The target is a gamma-butyrobetaine hydroxylase-like N-terminal domain-containing protein from Ignavibacteria.

Target sequence, possibly one domain of the protein: MLPITIKVKEGKFLFVEWDDKTTNAIKLKNLRHFCPCASCKSDREQYSKSYIPIFNDDQVTLSDIEVIGHYAVKIIWKDGHAAGIYEFGFLKQLSDKNQK

Starting nanobody, numbered sequentially along the chain: QVQLVESGGGLVQAGGSLRLSCAASGSDLRSTDDGWYRQAPGKQRDFLAVIDKDGTATYADSVKGRFTISRDNAKNTAYLQMNSLKVEDTAVYYCAAWFSGLTIELYWGQGTQVTVSS

A model of the two together, with the target as the first chain:
């Protein structure tokens, strides 16, 4: 399953249209909280699963999105964090977690 | 409006070669990743190769060593050189282009048929 369109909506969501014409929305704060890079994974492992992070605006504002090969995107945040490689299947999983 | 048009498909004997072209109009390929995919009847669309905006190519294991992706920015065209073709390579071949930025968009060509006879 490949994304056809990925874009920010309402300053709050990453909106994805897939090649089967389905659409998903991922809250930017969840996209940042579940960044798959090693540093972010390590940080999450130090906290309880009930922890809800508090982000400043730059931490949850996108600066750019880069396609990585045929399978993922790199998310570049306004605070300079750019280590997260989000595979398309992982993006789908994040949208399926049903966001507040 | 972005359009991608594939050409170069056709009938070829096993062991033969074909070169597919993907001409873009309505946008520049200089800042895109360009890819090739194929779909056999009743199968899902399979990834074959991608060349990123820096010129780095990545291949599916099934075609590595046989297929080569390239891009000619002056002609706004991507290519797939296919060597040592097998009957199992028979499919409709699609080119795709990814436009990156704060909005990512994926565009597809109409497809070109490749048929490999034994």
């Amino acid at each position: 399953m490949l994304p056809i369109t990925i874009k920010v909506k309402e300053g709050k969501f990453l909106f994805v249209e897939w090649d089967d014409k389905t659409t998903n929305a991922i809250k930017l704060k969840n996209l940042r909280h579940f960044c798959p890079c090693a540093s972010c994974k390590s940080d999450r492992e130090q906290y309880s699963k009930s922890y809800i992070p508090i982000f400043n605006d730059d931490q949850v504002t996108l600066s750019d999105i880069e396609v990585i090969g045929h399978y993922a995107v790199k998310i570049i945040w306004k605070d300079g964090h750019a280590a997260g490689i989000y595979e398309f299947g992982f993006l789908k999983q994040l949208s399926d977690k049903n966001q507040k | 409006q972005v359009q991608l048009v594939e050409s170069g498909g056709g009938l070829v004997q096993a062991g033969g070669s074909l070169r597919l072209s993907c001409a873009a109009s309505g946008s520049d390929l200089r800042s895109t990743d360009d890819g090739w995919y194929r779909q056999a009847p009743g199968k899902q669309r399979d990834f074959l190769a991608v060349i990123d905006k820096d010129g780095t190519a990545t291949y599916a294991d099934s075609v590595k060593g046989r297929f080569t992706i390239s891009r000619d920015n002056a002609k706004n065209t991507a290519y797939l050189q296919m060597n040592s073709l097998k009957v199992e390579d028979t499919a409709v071949y699609y080119c795709a282009a990814w436009f990156s930025g704060l909005t990512i968009e994926l565009y597809w060509g109409q497809g070109t048929q490749v048929t490999v006879s034994s």

Every structure and every effect on binding described here is computed by a predictive model, not measured.

## Variant 1: W98→R

The binder's W98, in CDR3, packs against target P3, V67 and F88. What happens when arginine takes its place?

Prediction: The variant is far less likely to bind, by the model, which finds no reliable way to dock it. A flexible, charged side chain is probably a poor substitute for a broad aromatic ring among three nonpolar neighbours.

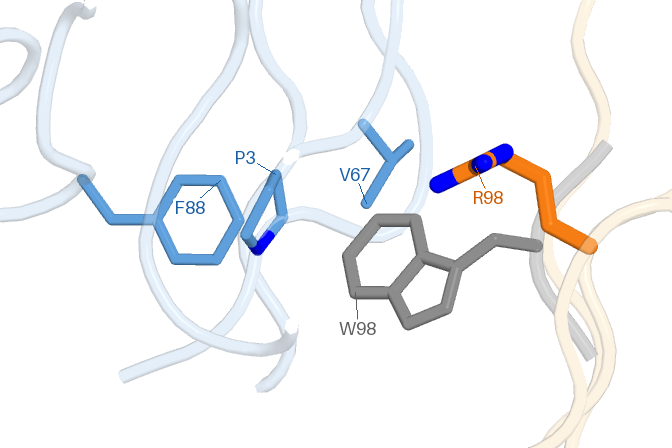
W98→R, overlaid on the earlier design's pose, with the old side chain in gray, the new one in orange and target P3, V67 and F88 in blue. Throughout, dashed lines are the polar contacts of just the one model drawn; some don't hold up in repeat predictions, and the text doesn't count them.

## Variant 2: W98→I + S100→T

Near W98 and its nonpolar partners, the binder's S100 hydrogen-bonds to the backbone of target V67. Can isoleucine and threonine do these two CDR3 jobs?

Prediction: The modelled interface deteriorates sharply, and the placement becomes uncertain. Isoleucine is hydrophobic but may cover too little surface, while threonine keeps the hydroxyl but adds a branch. Either swap could be responsible.

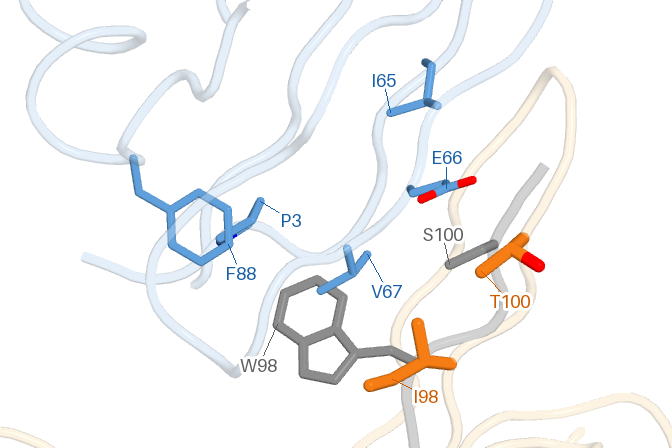
W98→I + S100→T, with target P3, I65, E66, V67 and F88.

## Variant 3: T103→I

T103, also in the binder's CDR3, rests against target K7. How does a larger side chain without a hydroxyl fare here?

Prediction: It ranks lower. I103 still lies against K7, so the contacts do not explain the drop. A small polar residue may simply be more comfortable beside a lysine.

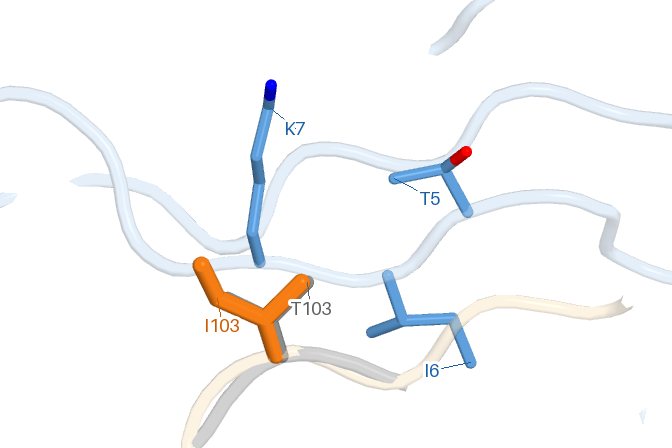
T103→I, with target T5, I6 and K7.

## Variant 4: I104→G

The binder's I104 makes a main-chain hydrogen bond with target I6, and its side chain meets target I6, I65 and V67. Is the main chain alone enough?

Prediction: The glycine variant is a much poorer predicted binder and has no dependable docking position. Glycine could still make the hydrogen bond, but it probably leaves a hydrophobic gap and loosens this stretch of CDR3.

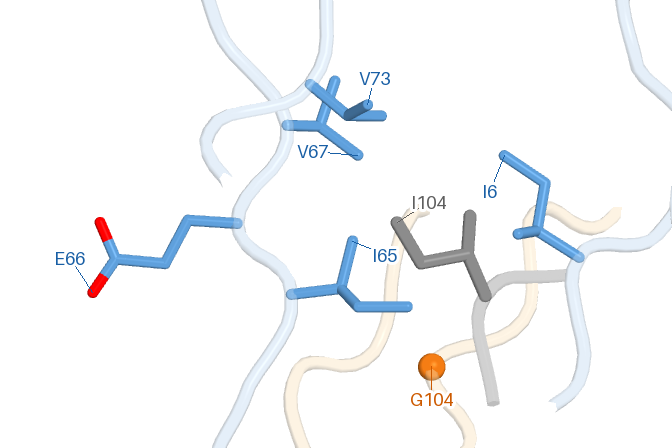
I104→G, with target I6, I65, E66, V67 and V73.

## Variant 5: G101→M + I104→F

The binder's G101 shares a backbone hydrogen bond with target I65, which I104 also touches along with target I6 and V67. What does more hydrophobic bulk at both positions do?

Prediction: The pair is far inferior by the score, and the model cannot place it with confidence. Crowding is a plausible cause, though this variant cannot tell us at which position.

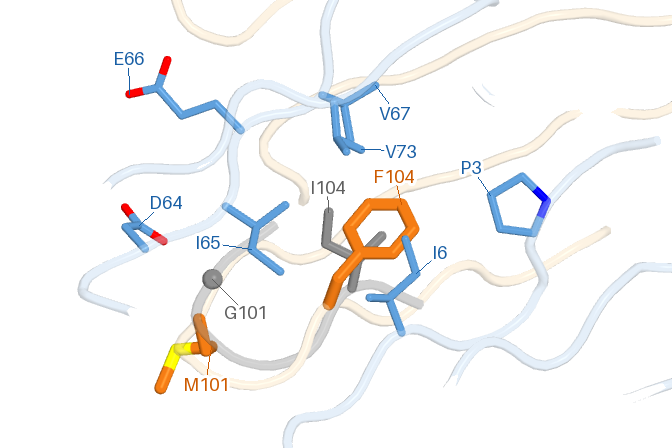
G101→M + I104→F, with target P3, I6, D64, I65, E66, V67 and V73.

## Variant 6: L106→I

L106, late in the binder's CDR3, lies against target L2 and I4 and bonds to I4 backbone to backbone. Does it matter where the side chain branches?

Prediction: The isoleucine variant ranks lower. It keeps both interactions with I4 but touches target P3 instead of L2. Binder V50 also loses target G69, and binder W98 loses P3. Branching closer to the backbone seems to shift how the binder sits.

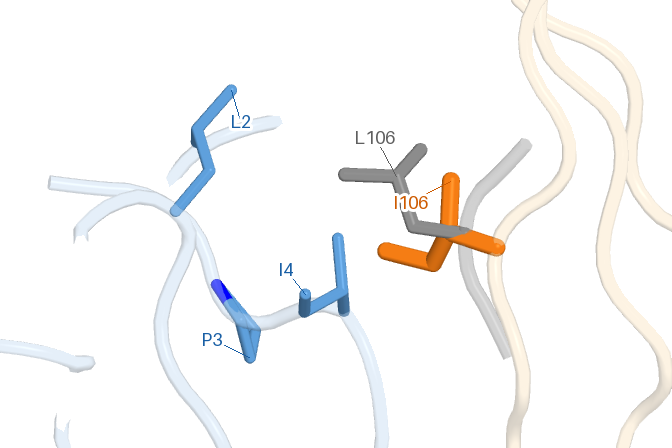
L106→I, with target L2, P3 and I4.

## Variant 7: G101→M

The binder's G101 meets target I65 through a backbone hydrogen bond. What does methionine do here when I104 is left alone?

Prediction: Binding becomes far less likely by the model, and no convincing complex emerges. This swap alone is enough for a loss like that of variant 5, so phenylalanine at 104 remains unjudged. The long side chain may be hard to accommodate where the loop approaches the target.

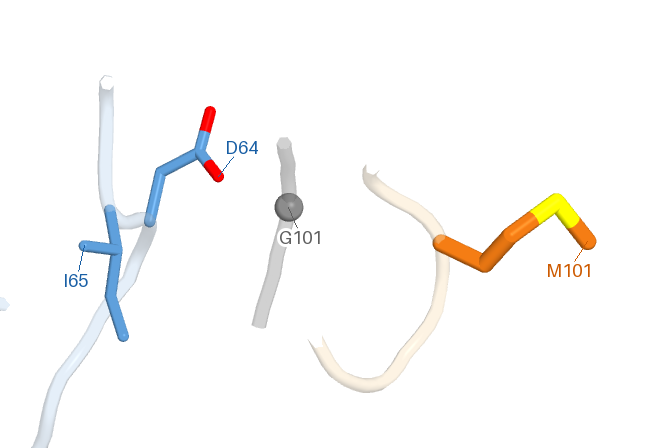
G101→M, overlaid on the earlier design's pose, with target D64 and I65.

## Variant 8: S100→W

The binder's small, polar S100 hydrogen-bonds to the main chain of target V67. What comes of putting a large aromatic ring there?

Prediction: The variant is a poorer predicted binder, and its position on the target is uncertain. Tryptophan removes the hydroxyl and may be too large to sit so close to the target's backbone.

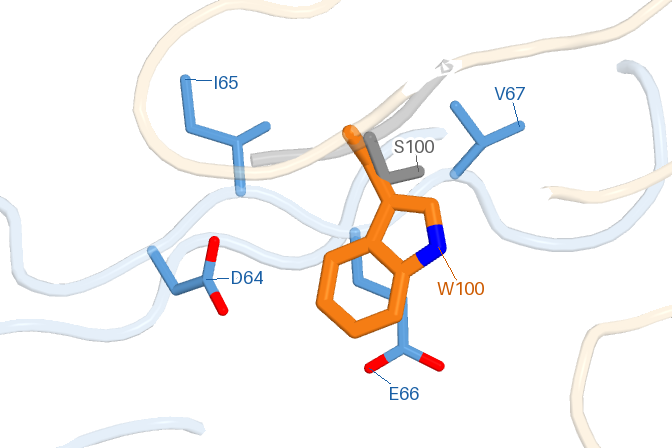
S100→W, with target D64, I65, E66 and V67.

## Variant 9: D33→A

D33, in the binder's CDR1, only grazes target V67 and G69. What is the effect of trimming it to alanine?

Prediction: The modelled interface improves, and this becomes the best design so far, so A33 is carried forward. A33 packs against V67. Binder T32 gains a hydrogen bond to the V67 backbone, and binder D52 now meets target I68 and bonds to the G69 backbone, although binder I104 loses V67. Removing a charge from beside a nonpolar surface probably lets CDR1 and CDR2 settle closer.

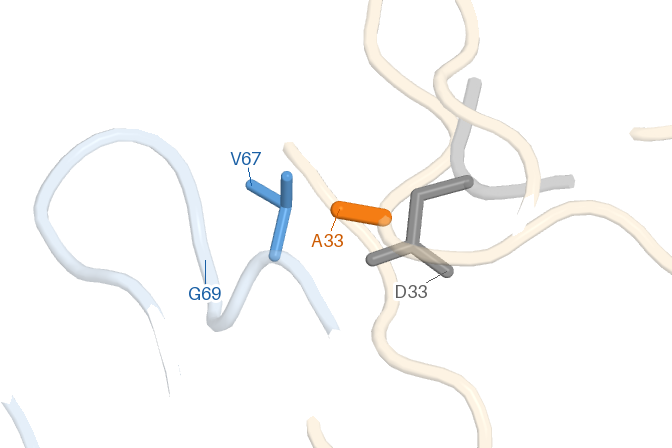
D33→A, with target V67 and G69.

## Variant 10: G101→D + I104→L

In the best design so far, the binder's G101 hydrogen-bonds through its backbone to target D64 and I65. Binder I104 bonds to the target I6 backbone and packs against I6 and I65. How do aspartate and leucine compare?

Prediction: The variant ranks about level and is not kept. D101 makes no lasting contact, while L104 keeps the old interactions and adds target V67. Binder S100 gains hydrogen bonds to D64 and the I65 backbone, but binder D52 loses target I68 and G69, and binder W98 loses target P3. Gains and losses may cancel. Glycine is evidently not indispensable at 101, at least alongside L104.

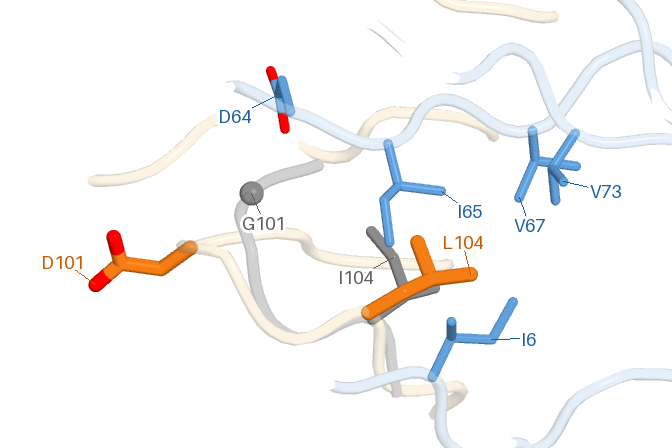
G101→D + I104→L, with target I6, D64, I65, V67 and V73.

## Variant 11: V50→L + L106→M

The binder's V50, in CDR2, sits against target G69, while its L106 covers target L2 and I4 and bonds to the I4 backbone. What if both reach a little farther?

Prediction: The pair is far inferior by the score, with no trustworthy docked arrangement. Both swaps preserve hydrophobicity, which suggests that shape matters at one or both sites.

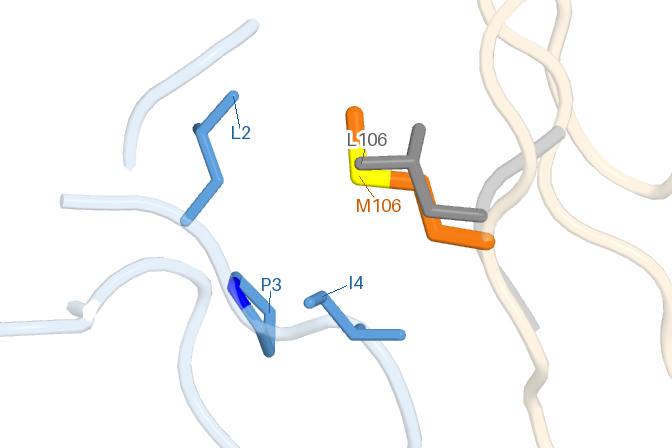
L106→M, with target L2, P3 and I4.

## Variant 12: W98→R

With A33 in place, the binder's W98 packs against target L2, P3 and V67 and hydrogen-bonds to the P3 backbone. How does arginine fare in this setting?

Prediction: It ranks lower, though the drop is less severe than in variant 1. R98 keeps the hydrogen bond and touches P3 and V67, but not L2. Binder L102 gains a backbone bond with target V8, while binder I104 stops packing against target I6. Arginine seems to replace tryptophan's hydrogen bond more readily than its broad nonpolar face.

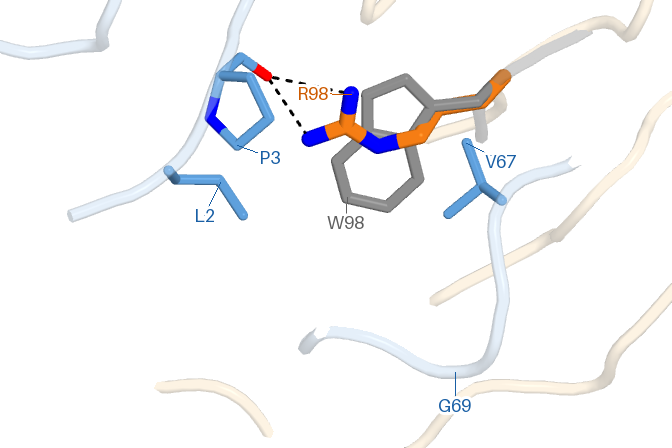
W98→R, with target L2, P3, V67 and G69.

## Variant 13: T32→I + L102→G

The binder's T32 hydrogen-bonds to the target V67 backbone, and its L102 leans on target L62 and S63. What follows from making the first nonpolar and removing the second's side chain?

Prediction: The modelled interface deteriorates greatly, leaving the binder's placement in doubt. A lost hydroxyl in CDR1, lost packing in CDR3 or a floppier loop could each contribute, and the pair cannot separate them.

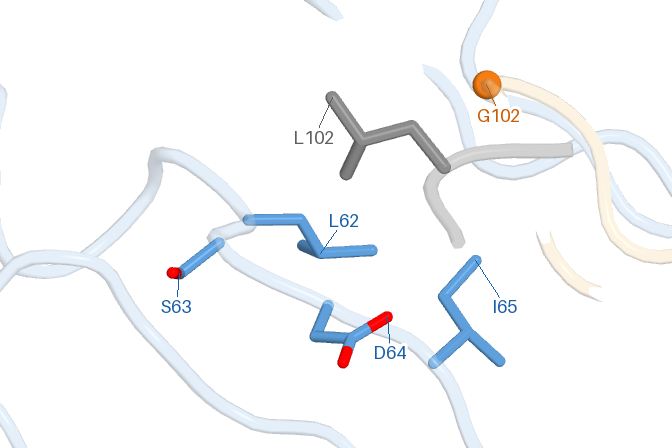
L102→G, overlaid on the earlier design's pose, with target L62, S63, D64 and I65.

## Variant 14: K53→A

K53, in the binder's CDR2, forms a salt bridge with target E66. How much is that charge pair worth?

Prediction: The variant is about as likely to bind, by the model, and K53 stays. A53 has no consistent contact with the target. The bridge probably contributes little, as is common when water competes for both charges.

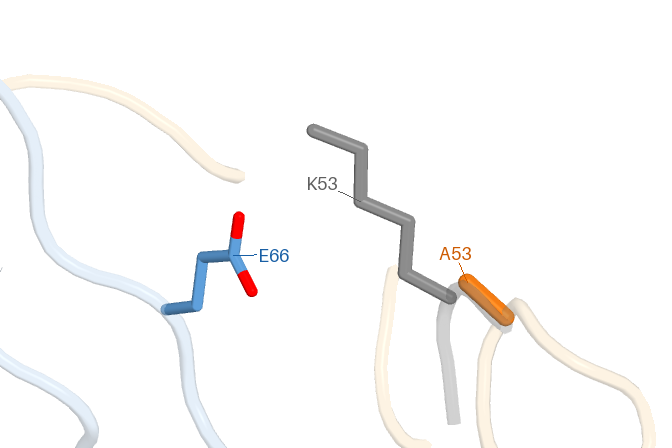
K53→A, with target E66.

## Variant 15: T32→Q + E105→R

The binder's T32 bonds to the target V67 backbone, while its E105, in CDR3, just brushes target I4 and T5. What do a longer polar side chain and a reversed charge bring?

Prediction: The variant is superior by the score and becomes the best design so far, with both swaps carried forward. Q32 keeps the hydrogen bond and also packs against V67, whereas R105 still only brushes I4 and T5. Binder A33 gains a backbone hydrogen bond to target H70, and binder G101 loses its bond to target D64. Glutamine's reach may help, but so may the change in charge, and neither swap is tested alone.

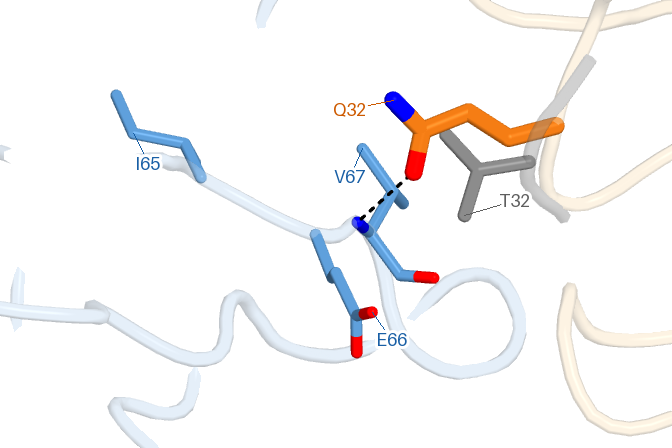
T32→Q, with target I65, E66 and V67.

## Variant 16: I104→L

The binder's I104 now bonds to the target I6 backbone and packs against target I65. What does leucine do without an accompanying swap at 101?

Prediction: It makes a poorer predicted binder. L104 keeps both interactions and even adds packing against I6, so the contacts do not account for the result. Isoleucine's preference for extended backbone shapes may help, though leucine is tolerated in the different setting of variant 10.

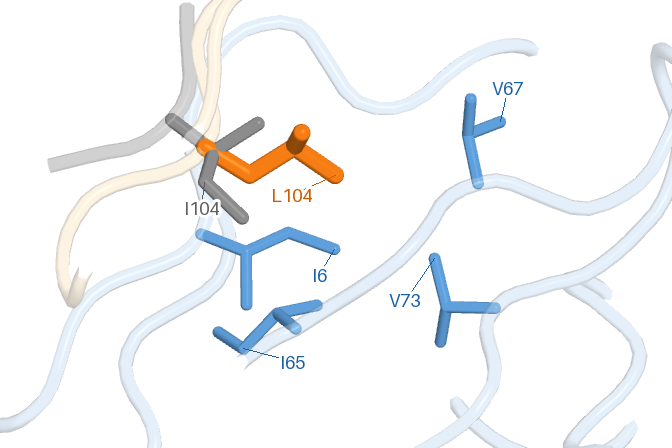
I104→L, with target I6, I65, V67 and V73.

## Variant 17: L102→T + L106→V

The binder's L102 now only skims target I6, K7 and V8, while its L106 still holds target L2 and I4, including the backbone bond to I4. How do two shorter, branched residues perform?

Prediction: The variant ranks far lower, and the model settles on no reliable complex. Valine may fall short of L2, echoing isoleucine in variant 6, but threonine could also reshape the loop.

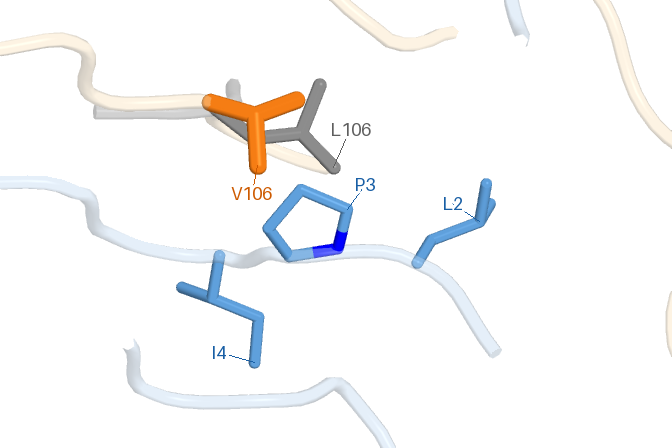
L106→V, with target L2, P3 and I4.

## Variant 18: T58→E

T58, in the binder's CDR2, has no regular contact with the target. What happens when it becomes a longer, negatively charged glutamate?

Prediction: The variant is much less likely to bind, by the model. E58 merely grazes target H70 and Y71. Meanwhile, H70 loses its hydrogen bond to the binder's A33 backbone and both its hydrogen bond and its packing with the binder's framework residue Y37. Glutamate appears to disturb the seating of H70 while offering little in return.

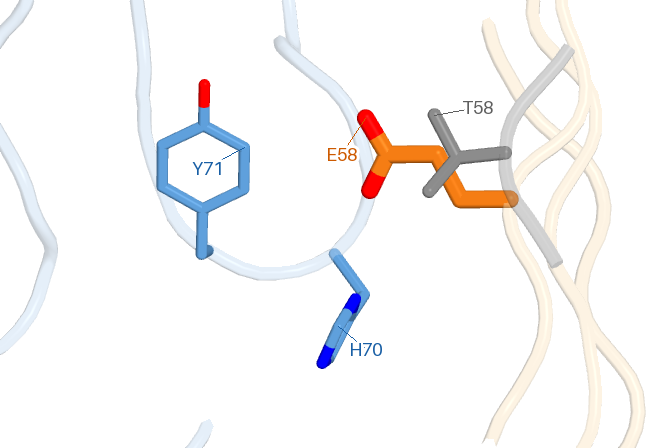
T58→E, with target H70 and Y71.

## Variant 19: T58→E + S100→N

Neither T58 nor S100 of the binder holds a steady target contact in the best design so far. What results from pairing glutamate at 58 with asparagine at 100?

Prediction: The modelled interface deteriorates sharply. E58 brushes target G69, H70 and Y71, and N100 brushes target I65. Binder Y37 picks up target L2, but the same contacts with H70 disappear as in variant 18. T58→E is probably the main cause, since it does comparable harm alone.

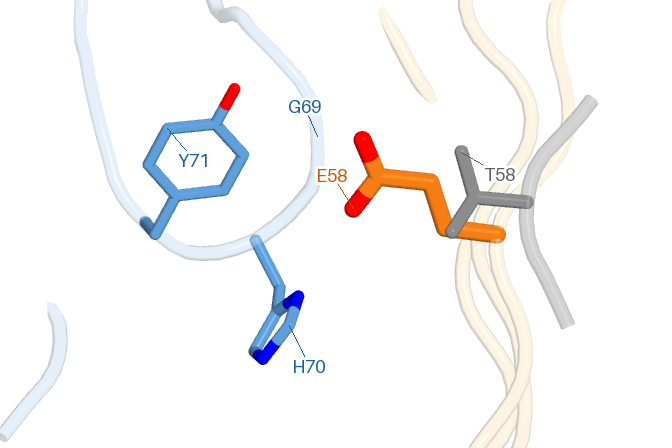
T58→E, with target G69, H70 and Y71.

## What the predictions favor

The best design overall is variant 15, which differs from the start by T32→Q + D33→A + E105→R. It ranks far higher than the starting nanobody, although its predicted interface is only moderately confident.

Final sequence: QVQLVESGGGLVQAGGSLRLSCAASGSDLRSQADGWYRQAPGKQRDFLAVIDKDGTATYADSVKGRFTISRDNAKNTAYLQMNSLKVEDTAVYYCAAWFSGLTIRLYWGQGTQVTVSS

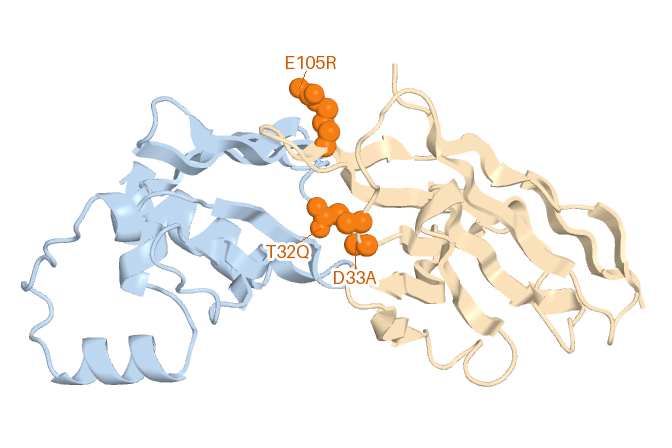
The whole final complex, with the target in pale blue, the binder in pale orange and the side chains that differ from the start as orange spheres.

The predictions favor a CDR3 that pairs its backbone with the target's strand at I4 and I6 and covers the nonpolar surface alongside. On the binder, that means a broad tryptophan at 98 over target L2, P3, V67 and H70, isoleucine at 104 against target I65, and leucine at 106 against target L2 and I4. Even close chemical relatives rank lower when swapped in alone at 104 or 106. Threonine is preferred to isoleucine at binder 103, beside target K7.

Along the target's V67 to H70 stretch, they favor a small, uncharged residue at binder 33 and probably a hydrogen-bonding side chain at 32. Glutamine there is supported only together with arginine at 105. Binder D52 meets target I68 and G69, while binder A33, Y37, F47 and V50 surround target H70, an arrangement that appears worth preserving. The salt bridge from binder 53 to target E66 seems optional.

The swaps to avoid on the binder, by these predictions, are arginine at 98, bulky hydrophobic residues at 100 or 101, glycine at 104, and glutamate at 58, which lies close enough to unsettle the contacts around target H70.